# A minibinder for a helix-and-strand surface of an SRPBCC protein

The binder covers a patch where a helix meets an exposed strand on its target, a bacterial SRPBCC domain-containing protein. The strand offers backbone hydrogen bonds and a phenylalanine ring, with charged side chains nearby.

Target sequence: MRDAFIQQIDIEASIETVFDHFVKPEFMVRWMGEFARLDAQDGGLFSVDIDGVLIRGEYTKIDRPTFIEIAWGEAGNELMPPGSTQLSISLQDRGGSTSLTLTHSGLQDSEFEKHAYGWPIFLARLDSASRGQDPGAYPWSETN

The starting design is a 72-residue minibinder: RYVYRPKGRPFSPEVLELLAAVLEKVKNDVDAIHAVIRFFARLYLDDGDDDVYYVFDVDEENGDSSLYYRYN

Predicted complex (target, then binder):
């Protein structure tokens, strides 16, 4: 069994606010992607375009406000077809902040490396967005 | 509901009306919606400091659709 990517962060925002950034498309595009279609219910569509990368899959479990599980993949990517990997988000209320644990399993070698690079960047953006701040352009963007 | 956050000036009212009409025709096809929005962005999106979100919403009960934008 291949190791999962796991990262934990603390966000100074309410658990409901952090949860909403994974299930409401208008919140999703504040930190991850430019296009989002989110049917946030068990079996509902998960569709986000992240800097032109077409992430496709479905919500496999939603337990508001503590847990979200997404079948995650990329359209046109044979190494990670739509819905082929599992992304889990666990949230715990810490009295004025939220502990978030992201677990992403089923990633093949090169996809693991890409996601291990990307997730810390996106989670920092989630932290900023959850606190009402604009995370700005992606660090690899040449936007002035 | 579908949300698109370009960086740039909002589409003109005329472009927005056209986009809404085209999206209505493809509202049940996620890939077509993405393709149409990307095409309109390539043709009509101007540089600018605006931070807007376009919302395309389809009423699940009666199938009516709407397209609008909101400032962040």
């Amino acid at each position: 069994m291949r190791d999962a990517f796991i990262q934990q962060i603390d966000i100074e925002a309410s658990i409901e606010t952090v949860f909403d950034h994974f299930v409401k498309p208008e919140f999703m595009v504040r930190w991850m992607g430019e296009f989002a279609r989110l049917d946030a219910q068990d079996g509902g569509l998960f569709s986000v375009d992240i800097d032109g990368v077409l992430i496709r899959g479905e919500y496999t479990k939603i337990d508001r406000p503590t847990f979200i599980e997404i079948a995650w993949g990329e359209a046109g990517n044979e190494l990670m077809p739509p819905g082929s990997t599992q992304l889990s988000i666990s949230l715990q209320d810490r009295g004025g902040s939220t502990s978030l644990t992201l677990t992403h399993s089923g990633l093949q070698d090169s996809e693991f490396e890409k996601h291990a690079y990307g997730w810390p960047i996106f989670l920092a953006r989630l932290d900023s967005a959850s606190r009402g701040q604009d995370p700005g352009a992606y660090p690899w963007s040449e936007t002035n | 509901r579908y949300v698109y956050r370009p960086k740039g000036r909002p589409f003109s009212p005329e472009v927005l009306e056209l986009l809404a009409a085209v999206l209505e025709k493809v509202k049940n096809d996620v890939d077509a919606i993405h393709a149409v929005i990307r095409f309109f962005a390539r043709l009509y999106l101007d540089d600018g400091d605006d931070d807007v979100y376009y919302v395309f919403d389809v009423d699940e009960e009666n199938g009516d659709s709407s397209l609008y934008y909101r400032y962040n």

Its first strand pairs with the target's strand, making backbone hydrogen bonds to target A36 and, from the loop that follows, to target E34. Its second helix lies over target F35, L45 and D49. Every structure and binding outcome here comes from computation, not from experiment. Each mutant is made from the best design so far and compared with it.

## The first strand and its loop

Q: Binder Y4, in the first strand, rests against target E34 and F35. What does Y4R do?

A: The mutant ranks worse, and its position on the target is uncertain. A flexible, charged arginine probably makes a poor substitute for a flat ring beside target F35.

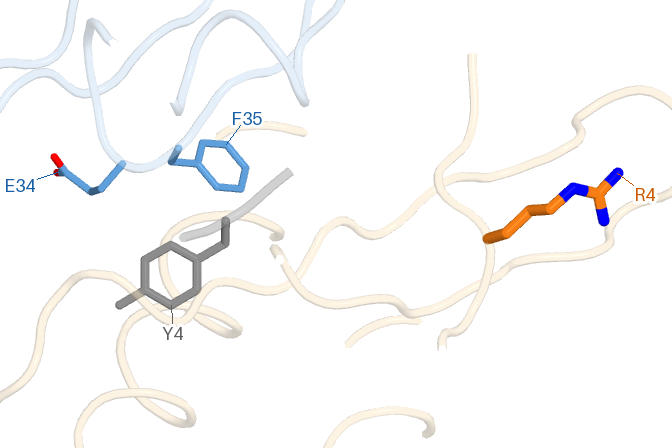
Y4R laid onto the earlier design's pose, with the old side chain in gray, the new one in orange and target E34 and F35 in blue. Dashes in these pictures mark polar contacts in a single prediction; the discussion ignores those that don't recur across predictions.

Q: Y4F keeps the ring that lies against target E34 and F35 and removes its hydroxyl. How does this mutant compare?

A: It scores below the starting design, with no reliable pose. The hydroxyl seems to matter, although the tyrosine's contacts do not show why.

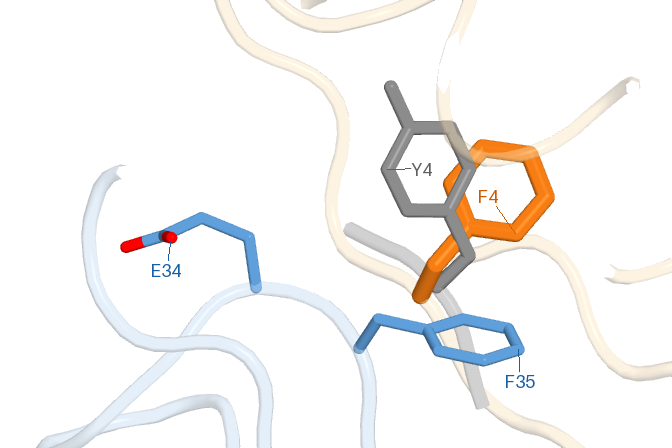
Y4F beside target E34 and F35.

Q: Binder R5, in the loop, touches target V29, hydrogen-bonds to the backbone of target V29 and R30, and pairs its own backbone with target E34. What follows from R5E?

A: Computed binding goes down, and the complex is not modelled with confidence. Arginine can donate hydrogen bonds to backbone carbonyls, which a negatively charged glutamate cannot, and that may be the cost.

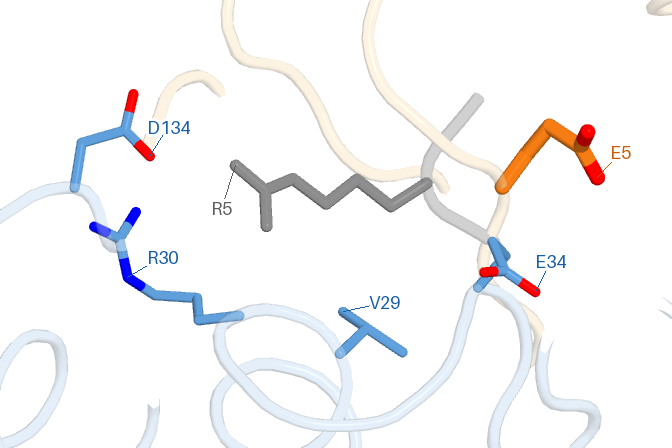
R5E with target V29, R30, E34 and D134.

Q: R5Q puts a neutral amide where arginine reaches the backbone of target V29 and R30. How does it fare?

A: Predicted binding is weaker, and no clear pose emerges. Glutamine can donate hydrogen bonds, so arginine's length or positive charge probably counts too.

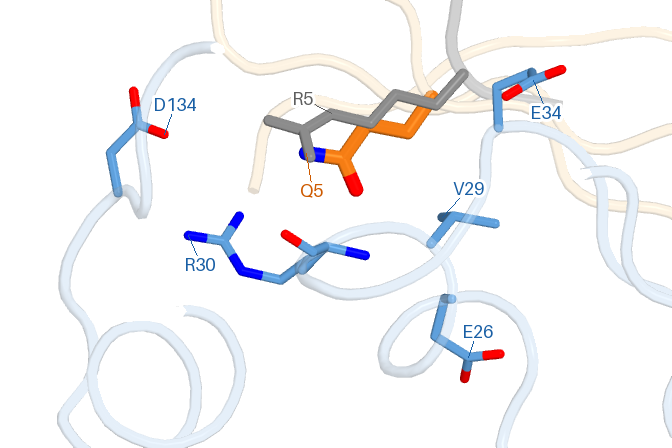
R5Q with target E26, V29, R30, E34 and D134.

Q: Binder R38, in the second helix, forms salt bridges with target E34 and D49, while binder R5 bonds to the backbone of the target's helix. What happens with R5E and R38K together?

A: The pair ranks worse and cannot be placed reliably. R5E scores below the start by itself, so this says little about the lysine.

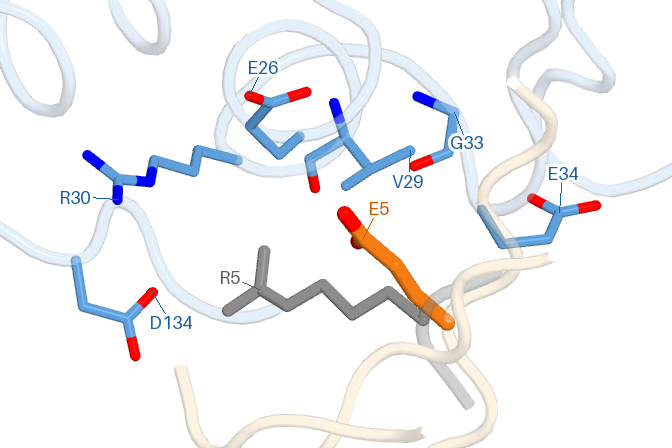
R5E laid onto the earlier design's pose, with target E26, V29, R30, G33, E34 and D134.

Q: Binder R1 lies on target P25 and forms a salt bridge with target E26. What if R1A is combined with R5F, at the loop position that touches target V29?

A: This mutant is predicted to bind worse, and its contacts are uncertain. Both changes remove polar groups that engage the target's helix, so either could be responsible.

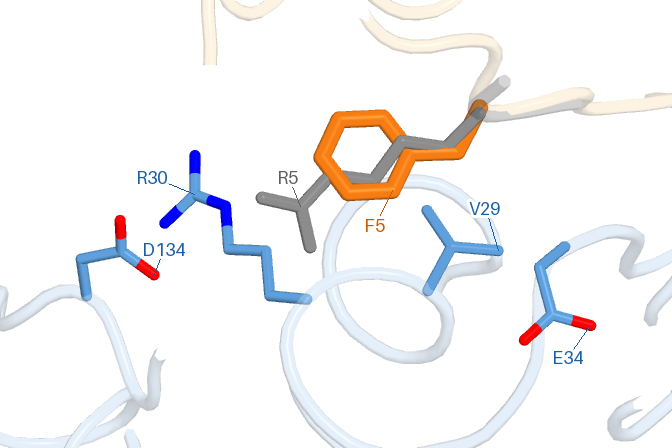
R5F with target V29, R30, E34 and D134.

## The second helix and the strands around it

Q: Binder I37, in the second helix, sits against target F35. What is the effect of I37L?

A: The mutant scores far above the start and becomes the best design so far, so L37 is carried forward. Leucine also contacts target F35, while binder R38 loses its salt bridge to target D49. The contacts alone do not explain the gain. Leucine branches farther from the backbone and generally suits a helix better, which may improve the fit against the ring.

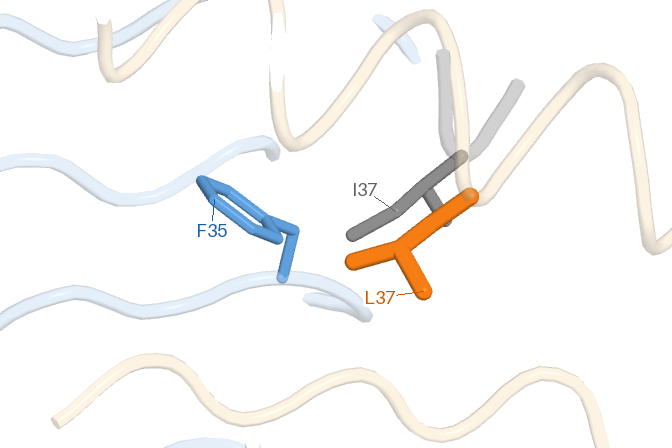
I37L beside target F35.

Q: Binder Y2 lies against target F35 and R37 and hydrogen-bonds to the latter, and binder D31, in the second helix, forms a salt bridge with target R56. How do Y2D and D31E fare together?

A: Computed binding goes down sharply, and no dependable pose is found. Losing the aromatic ring is the more drastic change chemically, but this mutant cannot separate the two effects.

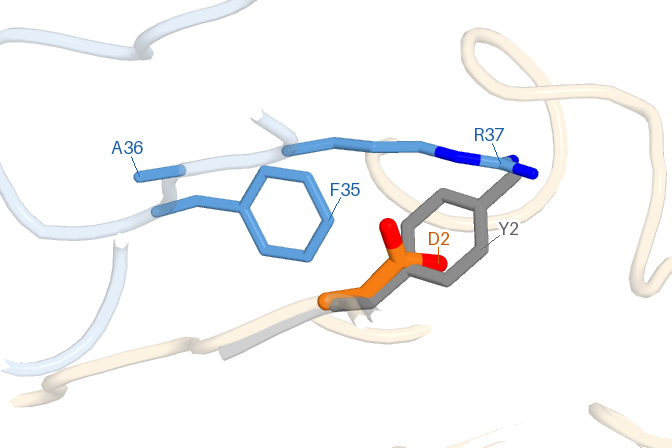
Y2D with target F35, A36 and R37.

Q: Binder V3 nestles against target P25, E26 and V29, and its backbone bonds to that of target A36. What does V3A do?

A: It ranks far worse, leaving the binder's placement in doubt. Alanine probably fills too little of the space between the binder's strand and the target's helix.

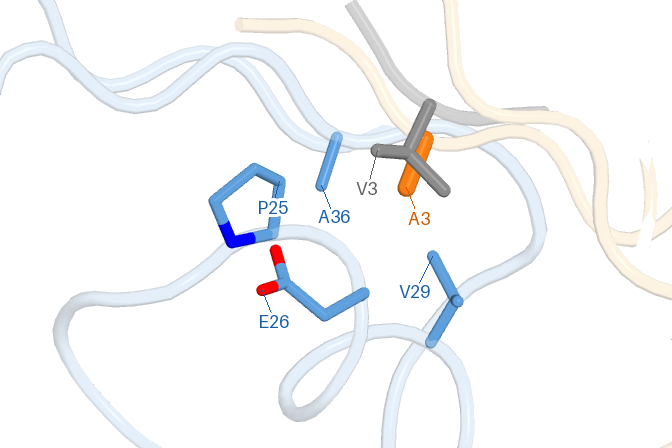
V3A with target P25, E26, V29 and A36.

Q: Binder H34, in the second helix, touches target F35 and D49 and hydrogen-bonds to that aspartate. What comes of H34A?

A: Predicted binding is far stronger, and A34 joins L37 in the best design so far. Alanine keeps the contact with target F35. Binder V30 now reaches target R37, and binder R38 regains its salt bridge with target D49. Meanwhile binder Y2 loses its hydrogen bond to target R37, and binder I33 eases away from target F35. A small, helix-favoring residue may let the helix settle more comfortably, outweighing the lost hydrogen bonds.

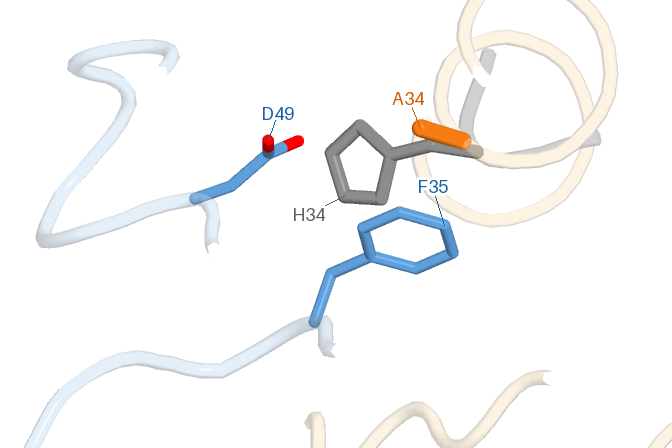
H34A with target F35 and D49.

Q: Binder I33, in the second helix, only grazes target F35, and binder R70, in the third strand, makes no consistent contact with the target. What do I33V and R70Y do together?

A: The mutant ranks better, and both changes are carried forward. V33 rests against target F35, while Y70 just brushes target E26. Binder Y2 recovers its hydrogen bond to target R37, and binder Y53 trades contact with target E26 for target V29. A closer fit around the phenylalanine or along the target's helix could explain the gain, so neither change can be credited alone.

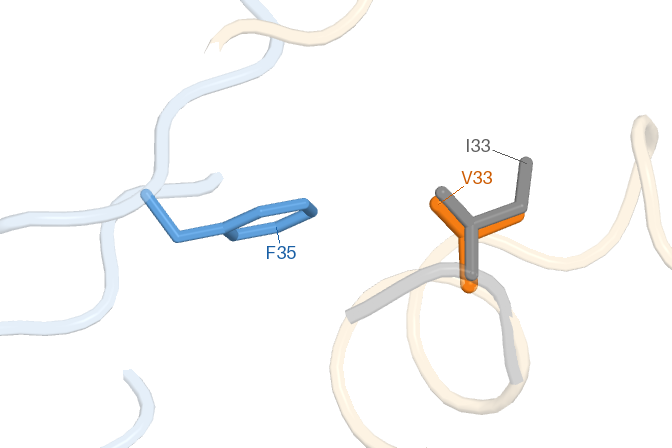
I33V beside target F35.

## The strands and loop along the target's helix and strand

Q: Binder Y2 covers target F35 and R37, and binder Y53, in the second strand, lies on target V29 and R30. How does a mutant with Y2A and Y53R compare?

A: It scores far below the best design so far and has no trustworthy pose. Two aromatic side chains disappear, and the new arginine may be repelled by target R30. How the penalty divides is unknown.

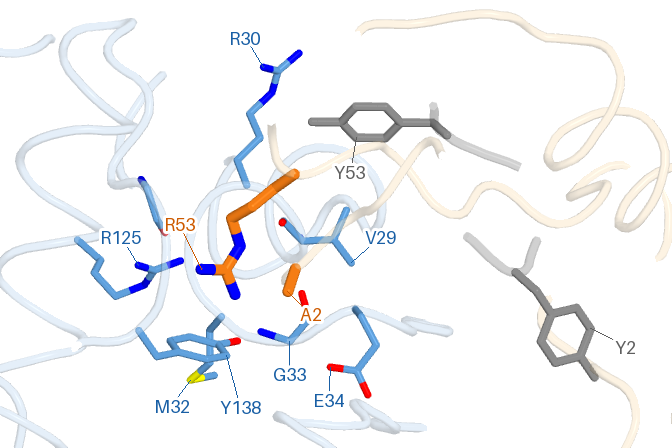
Y2A and Y53R laid onto the earlier design's pose, with target V29, R30, M32, G33, E34, R125, G136 and Y138.

Q: Binder R5 now touches target V29, hydrogen-bonds to its backbone and pairs with the backbone of target E34. What does R5I do?

A: The mutant is predicted to bind worse. Isoleucine contacts target V29 and E34 and preserves the backbone pairing, but the hydrogen bond to target V29 is gone. Nonpolar contact apparently does not make up for arginine's long polar reach.

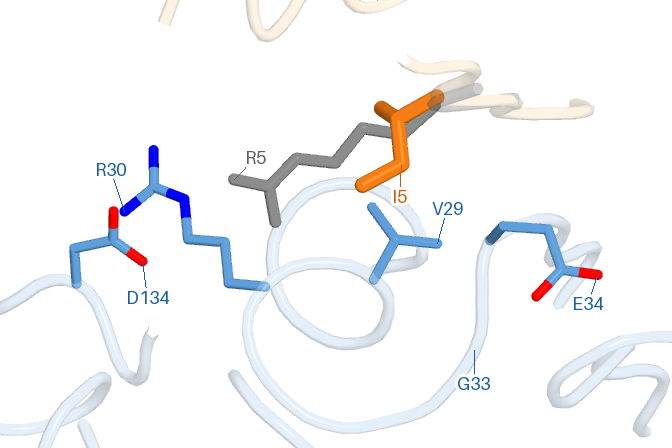
R5I with target V29, R30, G33, E34 and D134.

Q: Binder Y2 hydrogen-bonds to target R37 and lies against both it and target F35. What happens with Y2D alone?

A: Predicted binding is far weaker. Aspartate still touches both residues and even forms a salt bridge with target R37. The broad tyrosine ring probably offers more than this charge pair, since charged groups must give up favorable contact with water to meet.

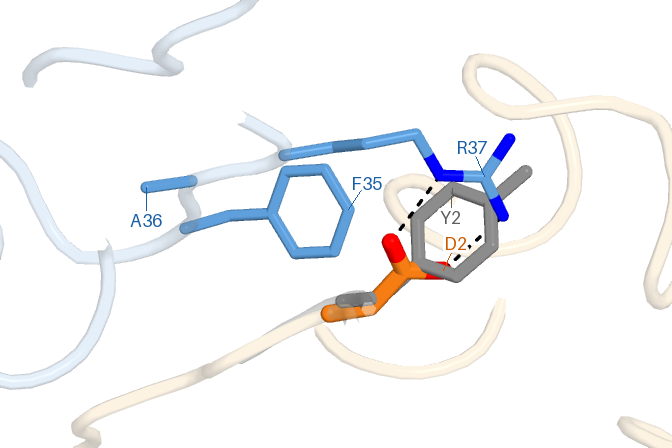
Y2D with target F35, A36 and R37.

Q: In the best design so far, binder V3 contacts target P25 and E26 and pairs with the backbone of target A36. How does V3A fare in this setting?

A: Computed binding again goes down steeply. Alanine keeps the backbone bond and touches target P25, E26 and V29, and binder R5 gains a salt bridge with target D134. These contacts do not account for the drop, though the loss of valine's bulk and its preference for strands might.

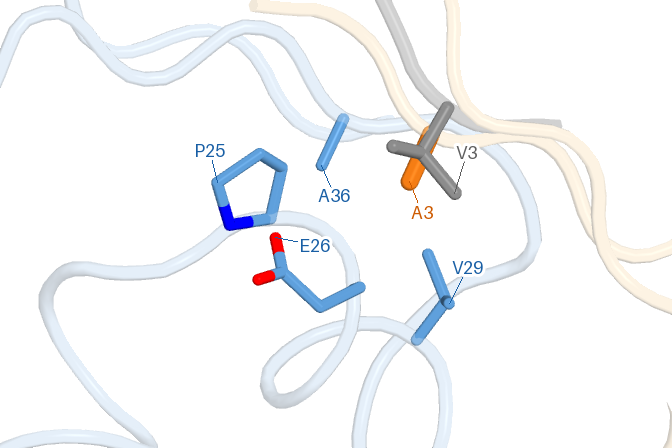
V3A with target P25, E26, V29 and A36.

Q: Binder Y4 rests on target E34 and F35, and neighboring R5 bonds to the backbone of target V29 and E34. What is the result of Y4E with R5I?

A: The pair ranks far worse, and its binding geometry is unresolved. R5I alone costs less in the same design, which suggests that Y4E adds to the penalty, perhaps by replacing a ring with a negative charge beside target E34.

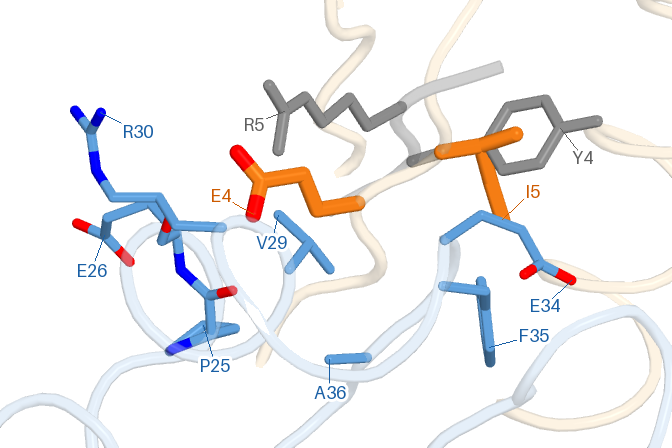
Y4E and R5I laid onto the earlier design's pose, with target P25, E26, V29, R30, E34, F35 and A36.

Q: V3E puts a glutamate where the binder's valine meets target P25 and E26. How does it score?

A: Far below the best design so far, with no well-defined complex. Repulsion from target E26 is plausible. Taken with the alanine results, this points to a need for a compact, branched, nonpolar side chain.

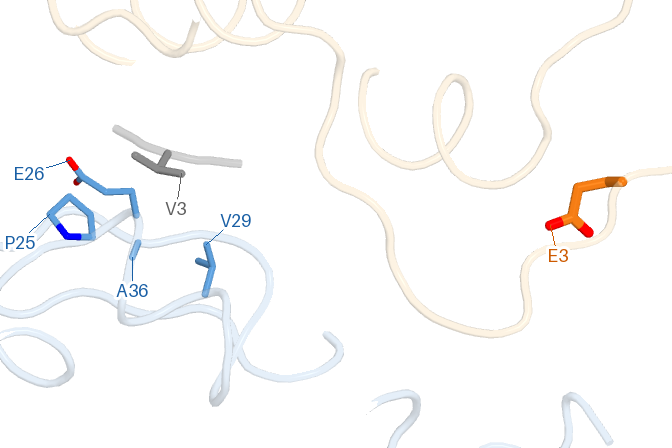
V3E laid onto the earlier design's pose, with target P25, E26, V29 and A36.

Q: Binder R5 bonds to the backbone of target V29 and E34, and binder R38 forms a salt bridge with target D49. What do R5V and R38K do together?

A: Predicted binding is weaker. Lysine touches target D49 and maintains the salt bridge. Valine keeps the contact with target V29 and the pairing with target E34, but lacks arginine's hydrogen bond to the helix. That loss resembles R5I and is a likely cause, although R38K is never tested alone.

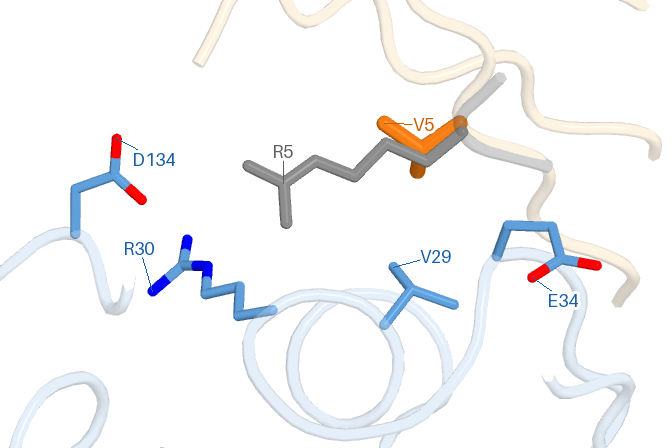
R5V with target V29, R30, E34 and D134.

## The whole interface

The best design overall carries I33V, H34A, I37L and R70Y. It ranks far better than the start, and its interface is predicted with confidence.

Final sequence: RYVYRPKGRPFSPEVLELLAAVLEKVKNDVDAVAAVLRFFARLYLDDGDDDVYYVFDVDEENGDSSLYYYYN

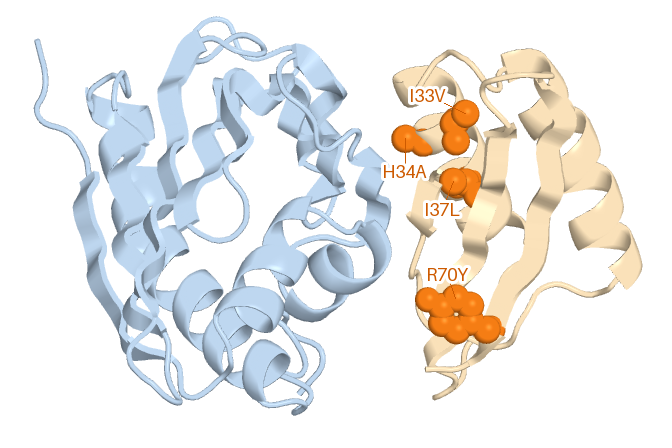
The whole final complex, with the target in pale blue, the binder in pale orange and the side chains that differ from the start as orange spheres.

Against this target, the predictions favor a binder strand and loop that pair with the backbone of target A36 and E34. On the binder, they favor tyrosines at positions 2 and 4 against target F35, valine at 3 against target P25 and E26, and arginine at 5 to reach the backbone of target V29. Every mutant that alters one of these four positions ranks worse.

On the binder's second helix, the predictions favor nonpolar side chains fitted around target F35, above all leucine at 37 and a small alanine at 34. Valine at 33 is supported only together with tyrosine at 70. Around this core, binder R1, D31 and R38 form salt bridges with target E26, R56 and D49 respectively, and binder Y53 covers target V29 and R30, though no mutant isolates their contributions.

The predictions disfavor acidic residues at binder positions 2 through 5, the loss of either tyrosine there, alanine at 3, and any of the tested replacements for arginine at 5. They also weigh against histidine at binder position 34, despite its hydrogen bond: around target F35, a well-fitted side chain appears to count for more than an extra polar contact.